Scientist: The target is a DUF86 domain-containing protein from Sulfolobaceae: MVFWDNYRLVELGTKVSLEEFINNKELKEKVKRGIRGLYEDVINEVERCIGKRDEEAIWDLAKSGKISPNNIQEFLDIISMAKNIDKIDDIILYGMLVRIMEDLEELYINLKC

The starting nanobody, numbered sequentially along its chain, is: EVQLVESGGGVVQPGGSLRLSCAASGFTIRRYGMSWVRQAPGKGPEWVSSIFPFSDSKLYADSVKGRFTISRDNSKNTLYLQMNSLRPEDTALYYCAKERGIGIGDYDYSSQGTLVTVSS

The two are predicted to dock like this:
């Protein structure tokens, strides 16, 4: 699935209130599918560019200036969430949507190899 | 560098009102959950209220529901707490905190705090 299609799926969650998000199973499943897709699109590109993926890649990306060292923990949190997407509490998931979208978009756009 | 600078504390009579402000720099307040926390003399920290990133979704401790209103102004990168119908038990050091991003109560930065005293 194209990166921006996945981005739009996640964005659907940012257009509703917390109560509406919690009570809409179909919306939650679309958002989770979007997060998995966004993550896979970005991490596959990272692996293509630097030969590493997931947590190990984050350290190399920080060393090379592709991400700010101040954001290392944010990216580690996104990785953990994506790997455990079906276990994440709905309130936590909702609170992270904009950060997931913006951090993954920024990395995707700026990762030029 | 992340900085949170609060203001608006003071002495007020029971039933009065105060508005606290928390100016953020080094990050965009829209992207993170933000909270107000208070600590009364001799007690541990007590969560007061939180606002979610990007939306107007808000949570309140039962002790302040209906009296306090959390809000933010994204153009000023500032968090607010409007406190109405103040009571002596609201006397505390109030500070704002930035959520790290996993669960309410997982803060990575906080302000120094501003004292609110409610007494006649």
């Amino acid at each position: 699935m194209v990166f921006w299609d996945n981005y739009r799926l996640v964005e659907l969650g940012t257009k509703v209130s917390l109560e509406e998000f919690i009570n809409n199973k179909e919306l939650k499943e679309k958002v989770k599918r979007g997060i998995r897709g966004l993550y896979e699109d970005v991490i596959n590109e990272v692996e293509r560019c630097i030969g590493k993926r997931d947590e190990e890649a984050i350290w190399d990306l920080a060393k090379s200036g592709k991400i700010s060292p101040n954001n290392i923990q944010e990216f580690l949190d996104i990785i953990s969430m994506a790997k455990n997407i079906d276990k994440i509490d709905d309130i936590i998931l909702y609170g992270m949507l904009v950060r997931i979208m913006e951090d993954l978009e920024e990395l995707y756009i700026n990762l030029k190899c | 560098e992340v900085q949170l600078v609060e203001s608006g504390g003071g002495v007020v009579q029971p039933g009065g009102s105060l508005r606290l402000s928390c100016a953020a720099s080094g990050f965009t307040i829209r992207r993170y959950g933000m909270s107000w926390v208070r600590q009364a003399p001799g007690k541990g920290p007590e969560w007061v209220s939180s606002i979610f990133p990007f939306s107007d979704s808000k949570l309140y401790a039962d002790s302040v529901k209906g009296r306090f209103t959390i809000s933010r102004d994204n153009s000023k990168n500032t968090l607010y707490l409007q406190m109405n119908s103040l009571r002596p038990e609201d006397t505390a050091l109030y500070y704002c905190a930035k959520e790290r991003g996993i669960g309410i109560g997982d803060y990575d930065y906080s302000s120094q705090g501003t004292l609110v005293t409610v007494s006649s």

Colleague: All structures and outcomes here are computed rather than measured, so every effect on binding is a prediction.

Scientist: What happens with R31N+E99D, in the binder's CDR1 and CDR3?

Colleague: The starting design, our reference, has no reliable placement on the target, so neither old residue has contacts to describe. The result is a predicted loss. Removing one positive charge and shortening an acidic side chain leaves the placement uncertain, and no contact explains the drop.

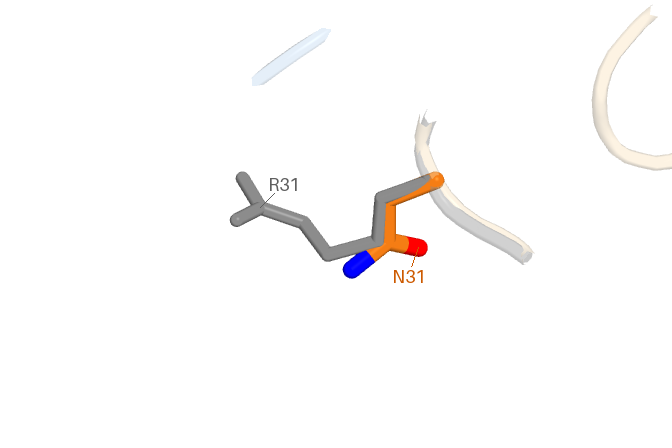
Binder replacement R31N, with the old binder laid onto the new pose, has no target residue near enough to draw; close-ups show old side chains gray, new ones orange and target residues blue. Each close-up shows one of several predicted models, with close polar atoms joined by dashes; only those that persist from model to model count as bonds in the text.

Scientist: And R31K+R100T, which exchanges two binder arginines for lysine and threonine?

Colleague: Neither arginine has an established partner, and this pair also brings a predicted loss. It keeps the charge at 31 and removes it at 100, but the binder still finds no dependable position.

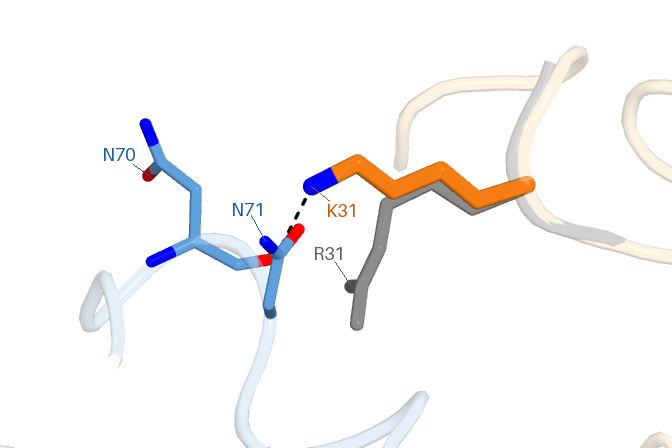
Binder replacement R31K is shown near target N70 and N71, with the old binder overlaid on the new pose.

Scientist: Y32W+S57Y puts larger, aromatic side chains in CDR1 and CDR2. How does it fare?

Colleague: What the old tyrosine and serine touch is unknown. The design shows a predicted loss. Bigger rings offer more surface to bury, yet no convincing interface emerges.

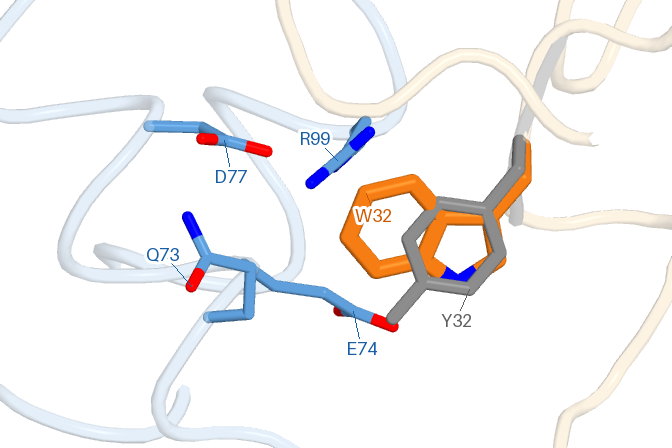
Binder replacement Y32W appears with target Q73, E74, D77 and R99, the old binder superposed on the new pose.

Scientist: What about Y32R+G103Y, adding a charge in CDR1 and a ring in place of a flexible glycine?

Colleague: Again the old residues have no contacts to go on, and again there is a predicted loss. The modelled complex is too uncertain to suggest why. The starting design remains the reference.

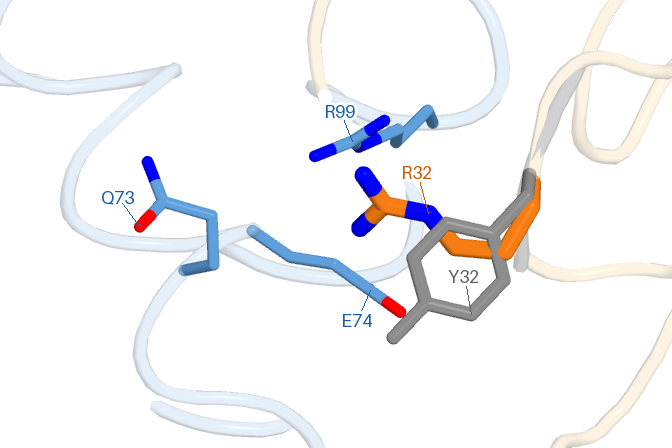
Binder replacement Y32R appears with target Q73, E74 and R99, the old binder laid over the new pose.

Scientist: R31K+F54Q+S55N pairs lysine in CDR1 with two amides in CDR2. What follows?

Colleague: The old arginine, phenylalanine and serine have no assignable partners. Replacing them gives a large predicted gain, and all three replacements enter the new reference.

The binder now has a defined position. Its K31 forms a salt bridge with target D103. Its Q54 rests against target T14, Y94 and V98 and hydrogen-bonds to the Y94 backbone, while its N55 lies against target V16 and bonds to the backbones of T14 and V16. Amides can both donate and accept hydrogen bonds, which plausibly suits this exposed backbone, though no single replacement can take the credit.

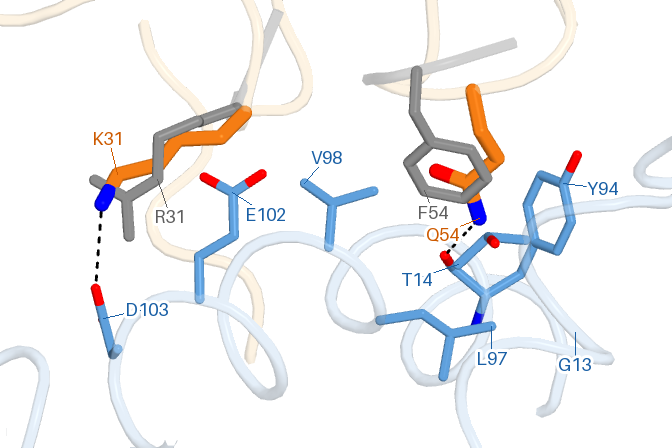
Binder replacements F54Q and R31K are shown with target G13, T14, Y94, L97, V98, E102 and D103.

Scientist: From that reference, what does R100K+G101P do, just past the binder's E99?

Colleague: Binder R100 makes a salt bridge with target D77 and a backbone hydrogen bond to target R99, while binder G101 grazes target I92 and M96. A large predicted loss follows. Neither new residue holds a steady contact, and binder I102 comes away from D77. Lysine may lack the reach of arginine's forked tip, or proline may bend the loop away.

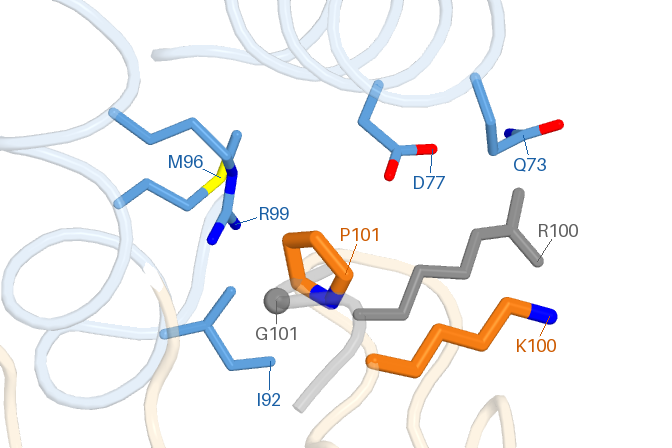
Binder replacements R100K and G101P are drawn with target Q73, D77, I92, M96 and R99.

Scientist: How about Y32K+P53T, in CDR1 and CDR2?

Colleague: Binder Y32 lies against target E74 and R99 and hydrogen-bonds to E74, and binder P53 sits on target V98. The predicted loss is large, and the binder no longer has a reliable position. Lysine might seem a match for a glutamate, but losing the flat ring, proline's rigidity, or both probably costs more.

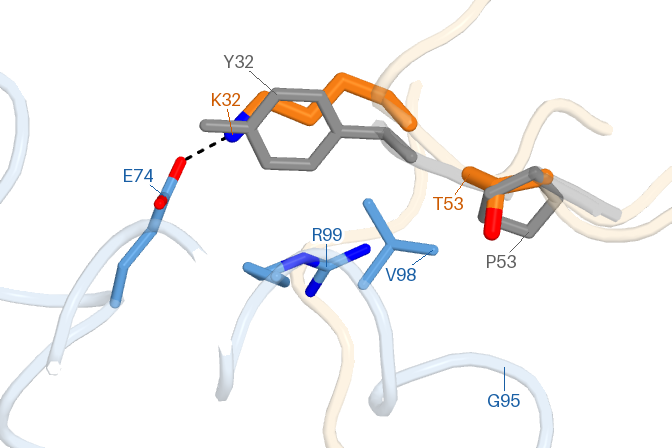
Target E74, G95, V98 and R99 accompany binder replacements Y32K and P53T.

Scientist: And P53S+Q54I+I102L, two CDR2 replacements plus an exchange of isomers?

Colleague: Binder P53 and Q54 between them cover target T14, Y94 and V98, and binder I102 leans on target D77. This is a large predicted loss, with no trustworthy pose. Isoleucine cannot supply glutamine's side-chain hydrogen bond and serine may loosen the loop, but the three effects cannot be separated.

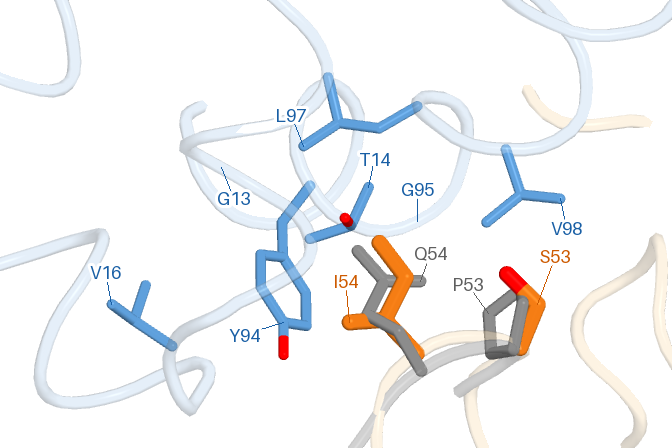
Binder replacements Q54I and P53S appear with target G13, T14, V16, Y94, G95, L97 and V98.

Scientist: What comes of R30H+F52V, again in CDR1 and CDR2?

Colleague: Binder R30 pairs with the charge of target E102, and binder F52 spreads across target L18, I91, Y94 and G95. The design suffers a large predicted loss, and its placement becomes uncertain. Histidine is mostly neutral and valine covers much less than phenylalanine, so both a salt bridge and a hydrophobic anchor are probably weakened.

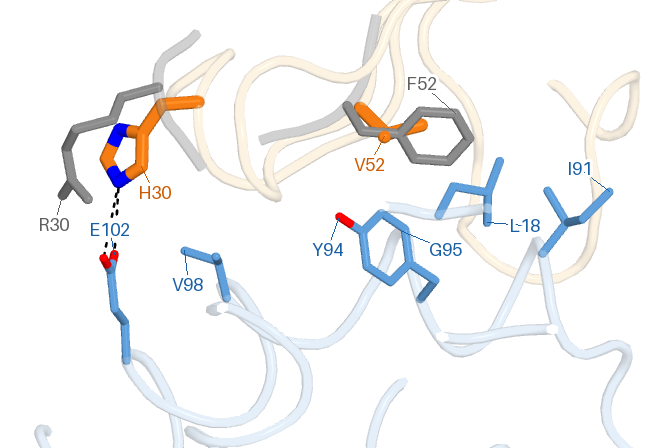
Binder replacements F52V and R30H are shown with target L18, I91, Y94, G95, V98 and E102.

Scientist: K31R+L59G restores arginine in CDR1 and removes a CDR2 side chain. What is the outcome?

Colleague: Binder K31 bridges to target D103, and binder L59 touches target L18. The pair produces a large predicted loss, leaving no dependable contacts to inspect. Uncovering hydrophobic L18 is one possible cause, though the bulkier arginine may contribute.

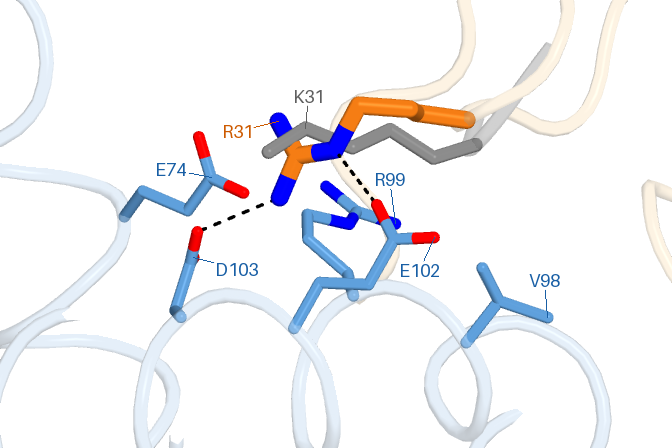
Binder replacement K31R is drawn with target E74, V98, R99, E102 and D103.

Scientist: What about T28R in CDR1 together with a serine further along, T28R+G103S?

Colleague: Binder T28 has no lasting contact, and binder G103 only brushes target I92. Here there is a predicted gain, so both replacements join the reference. R28 still has no steady partner, S103 still just brushes I92, and binder N55 loses its bond to the target T14 backbone. The contacts do not explain the gain.

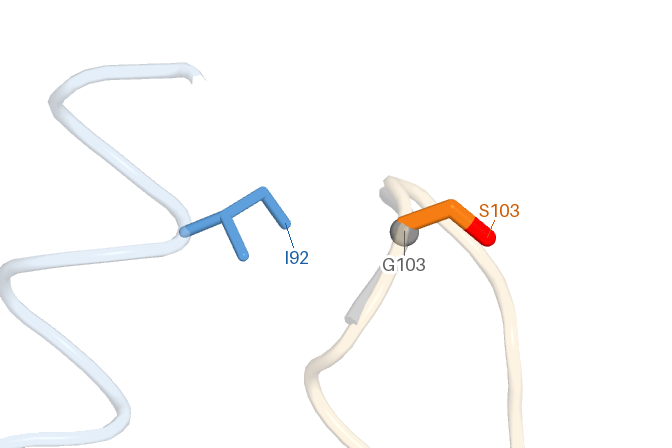
Binder replacement G103S is shown beside target I92.

Scientist: How does K58T+G105L compare, removing a CDR2 charge and giving a glycine position a hydrophobic side chain?

Colleague: Neither old residue consistently touches the target. The design shows a large predicted loss. The new residues make no steady contact either, but binder Y32 stops packing against target E74, and binder N55 against target V16. That suggests an indirect effect on loop shape.

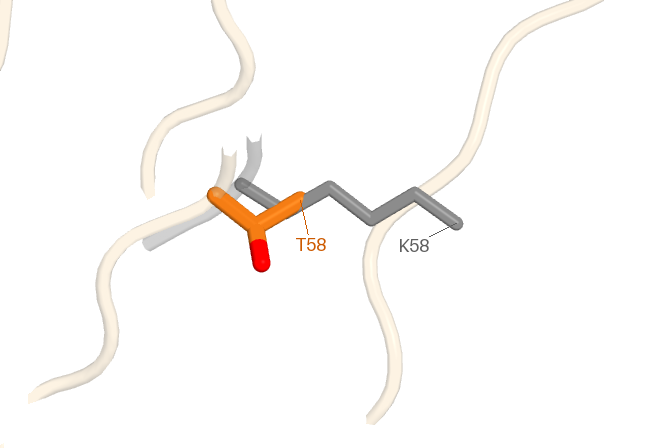
Binder replacement K58T is shown with no target residue close enough to draw.

Scientist: And G33F+S57V+I102K?

Colleague: Binder G33, in CDR1, has no stable partner. Binder S57, in CDR2, hydrogen-bonds to the target L18 backbone and to target Y94, which it also rests against. Binder I102 lies on target D77. Together the replacements cause a large predicted loss.

Each new residue finds a target contact: F33 with G95, V57 with L18 and Y94, and K102 with D77, though without a salt bridge. Binder N55 regains its bond to target T14 but no longer packs against V16. Valine lacks serine's hydroxyl, and the added packing may not repay those two lost hydrogen bonds.

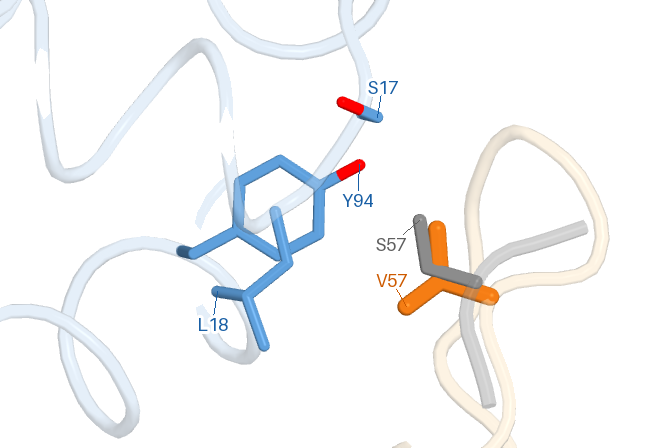
Binder replacement S57V appears with target S17, L18 and Y94.

Scientist: What does Y32G+N55P+S103G do?

Colleague: Binder Y32 engages target E74 and R99, binder N55 touches target V16 and bonds to its backbone, and binder S103 skims target I92. The outcome is a large predicted loss. All three new residues make only glancing contacts, so losing the ring and the amide is a likely cause.

The changes also spread. Binder F52 leaves target L18 and Y94, and binder Q54 leaves target V98. Binder K31 gains a backbone-to-backbone bond with target R99, but binder K98 comes near that same arginine, where like charges may repel.

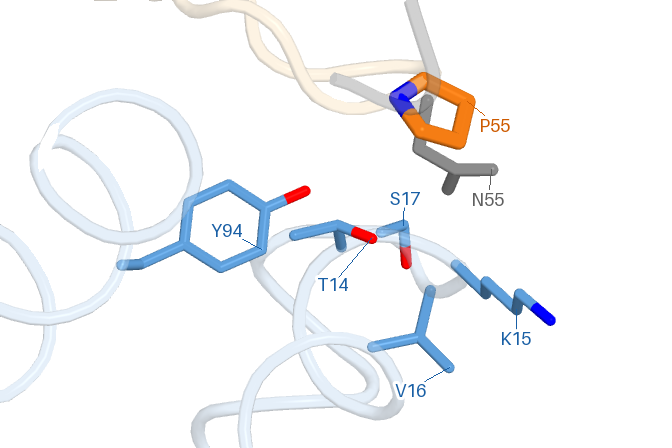
Binder replacement N55P is drawn with target T14, K15, V16, S17 and Y94.

Scientist: What about K31R+E99W, in CDR1 and CDR3?

Colleague: Binder K31 has its salt bridge to target D103, while binder E99 scarcely reaches target R99. This gives a predicted loss. Binder R31 actually bridges to both target E102 and D103, binder W99 grazes target G95, and binder I104 gains contact with target I91. These richer contacts do not account for the result.

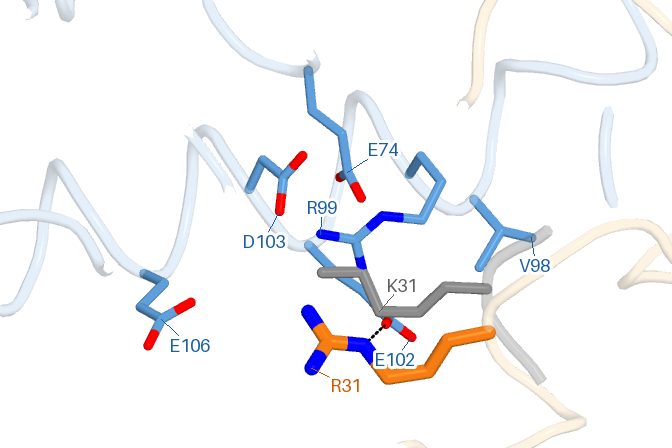
Target E74, V98, R99, E102, D103 and E106 are shown around binder replacement K31R.

Scientist: And the same arginine with a CDR2 histidine, K31R+Q54H?

Colleague: Binder K31 pairs with target D103, and binder Q54 contacts target T14, Y94 and V98, bonding to the Y94 backbone. It is another predicted loss. Binder R31 bridges to target E74, E102 and D103, and binder H54 keeps glutamine's contacts while adding target L97. Again the contacts offer no clear reason, so extra salt bridges are no guarantee of better predicted binding.

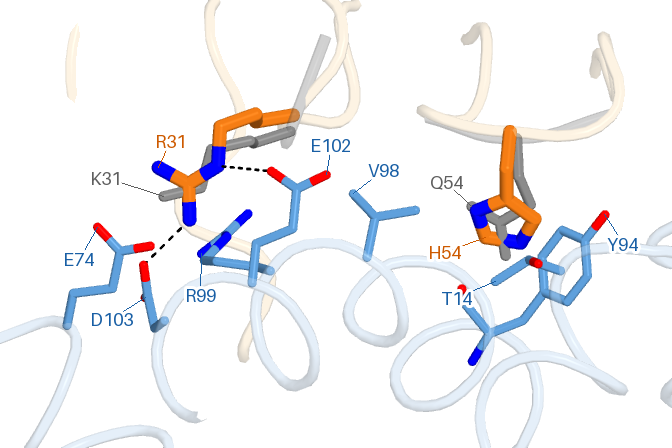
Binder replacements Q54H and K31R appear with target T14, E74, Y94, V98, R99, E102 and D103.

Scientist: How does S57K+G101A+I102L fare?

Colleague: Binder S57 bonds to target L18 and Y94, binder G101 lightly touches target I92, M96 and R99, and binder I102 meets target D77. The predicted loss is large, and the binder cannot be placed with confidence. A long lysine may not fit where serine does, and alanine may restrict the backbone at 101.

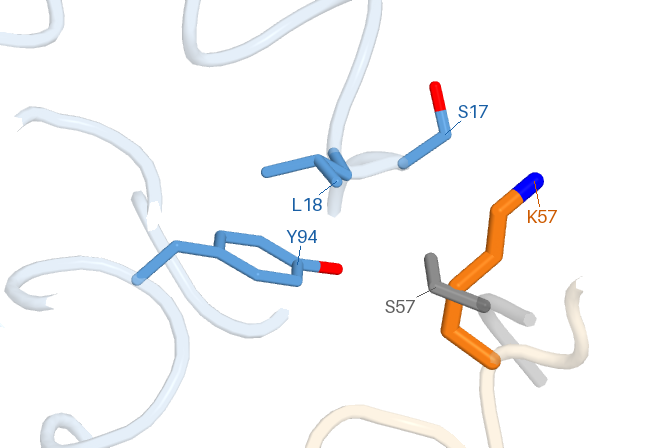
Binder replacement S57K is shown with target S17, L18 and Y94.

Scientist: What happens with G33T+I102L?

Colleague: Binder G33 has no steady contact from CDR1, and binder I102 rests on target D77. The design earns a predicted gain, and both replacements pass into the reference. Binder T33 just reaches target G95, and binder L102 keeps the D77 contact. Elsewhere, binder N55 recovers its bond to the target T14 backbone and binder L59 picks up target I91.

A small adjustment in how the binder sits may be responsible. Neither replacement is isolated, but leucine at 102 is evidently tolerated here, despite appearing in two designs with large predicted losses.

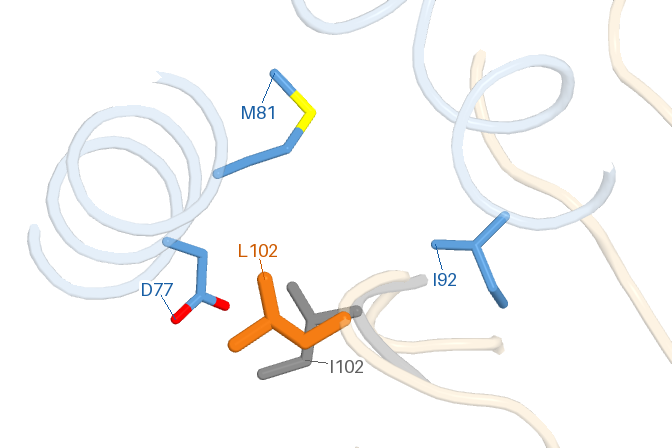
Binder replacement I102L is drawn with target D77, M81 and I92.

Scientist: And Q54H+G101P?

Colleague: Binder Q54 still contacts target T14, Y94 and V98 and bonds to the Y94 backbone, while binder G101 skims target I92, M96 and R99. A large predicted loss results. Binder H54 adds target L97, and binder P101 presses against target D77 and M96, but the bond to Y94 disappears. So do the links from binder N55, E99 and R100 to target T14, R99 and D77, respectively.

Both designs with proline at 101 lose the D77 salt bridge, which suggests that it distorts this stretch, although it never appears alone.

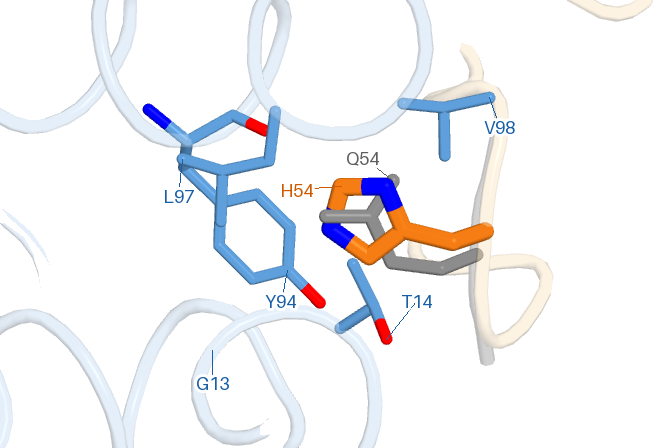
Binder replacement Q54H appears with target G13, T14, Y94, L97 and V98.

Scientist: Which design is best overall?

Colleague: The one carrying T28R+R31K+G33T+F54Q+S55N+I102L+G103S, a large predicted gain over the start with a confidently modelled interface: EVQLVESGGGVVQPGGSLRLSCAASGFRIRKYTMSWVRQAPGKGPEWVSSIFPQNDSKLYADSVKGRFTISRDNSKNTLYLQMNSLRPEDTALYYCAKERGLSIGDYDYSSQGTLVTVSS

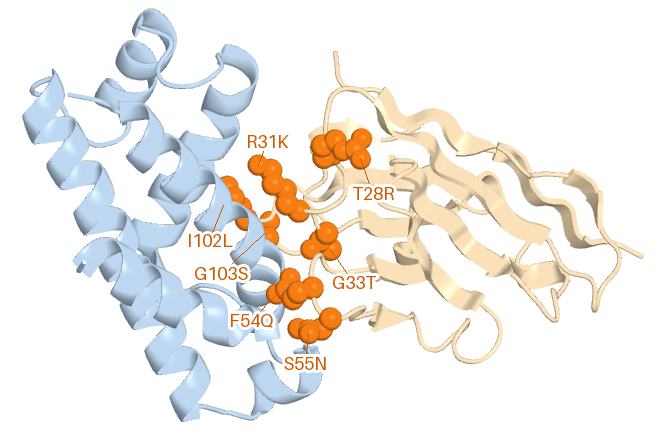
The whole final complex shows the target in pale blue and the binder in pale orange, with side chains that differ from the start as orange spheres.

Scientist: So what does this target want from a binder?

Colleague: The predictions favor positive side chains facing its acidic helical surface: binder R30 at target E102, binder K31 at target E74 and D103, and binder R100 at target D77. Alongside these, binder Y32 offers a ring and hydroxyl to target E74 and lies against target R99.

They also favor hydrophobic cover, with binder F52 and L59 over target L18 and I91, binder P53 on target V98 and binder I104 on target I92. Next to that patch, they favor amides at binder 54 and 55 and a small hydroxyl at 57, which hydrogen-bond to the target backbone at Y94, T14, V16 and L18.

Because the replacements come in groups, what to avoid is an inference. The predictions disfavor designs that remove the binder's rings at 32 or 52, strip the hydrogen-bonding groups from 54, 55 or 57, replace the glycines at 101 or 105, or return arginine to 31. They generally favor keeping the existing polar links over trading them for more packing.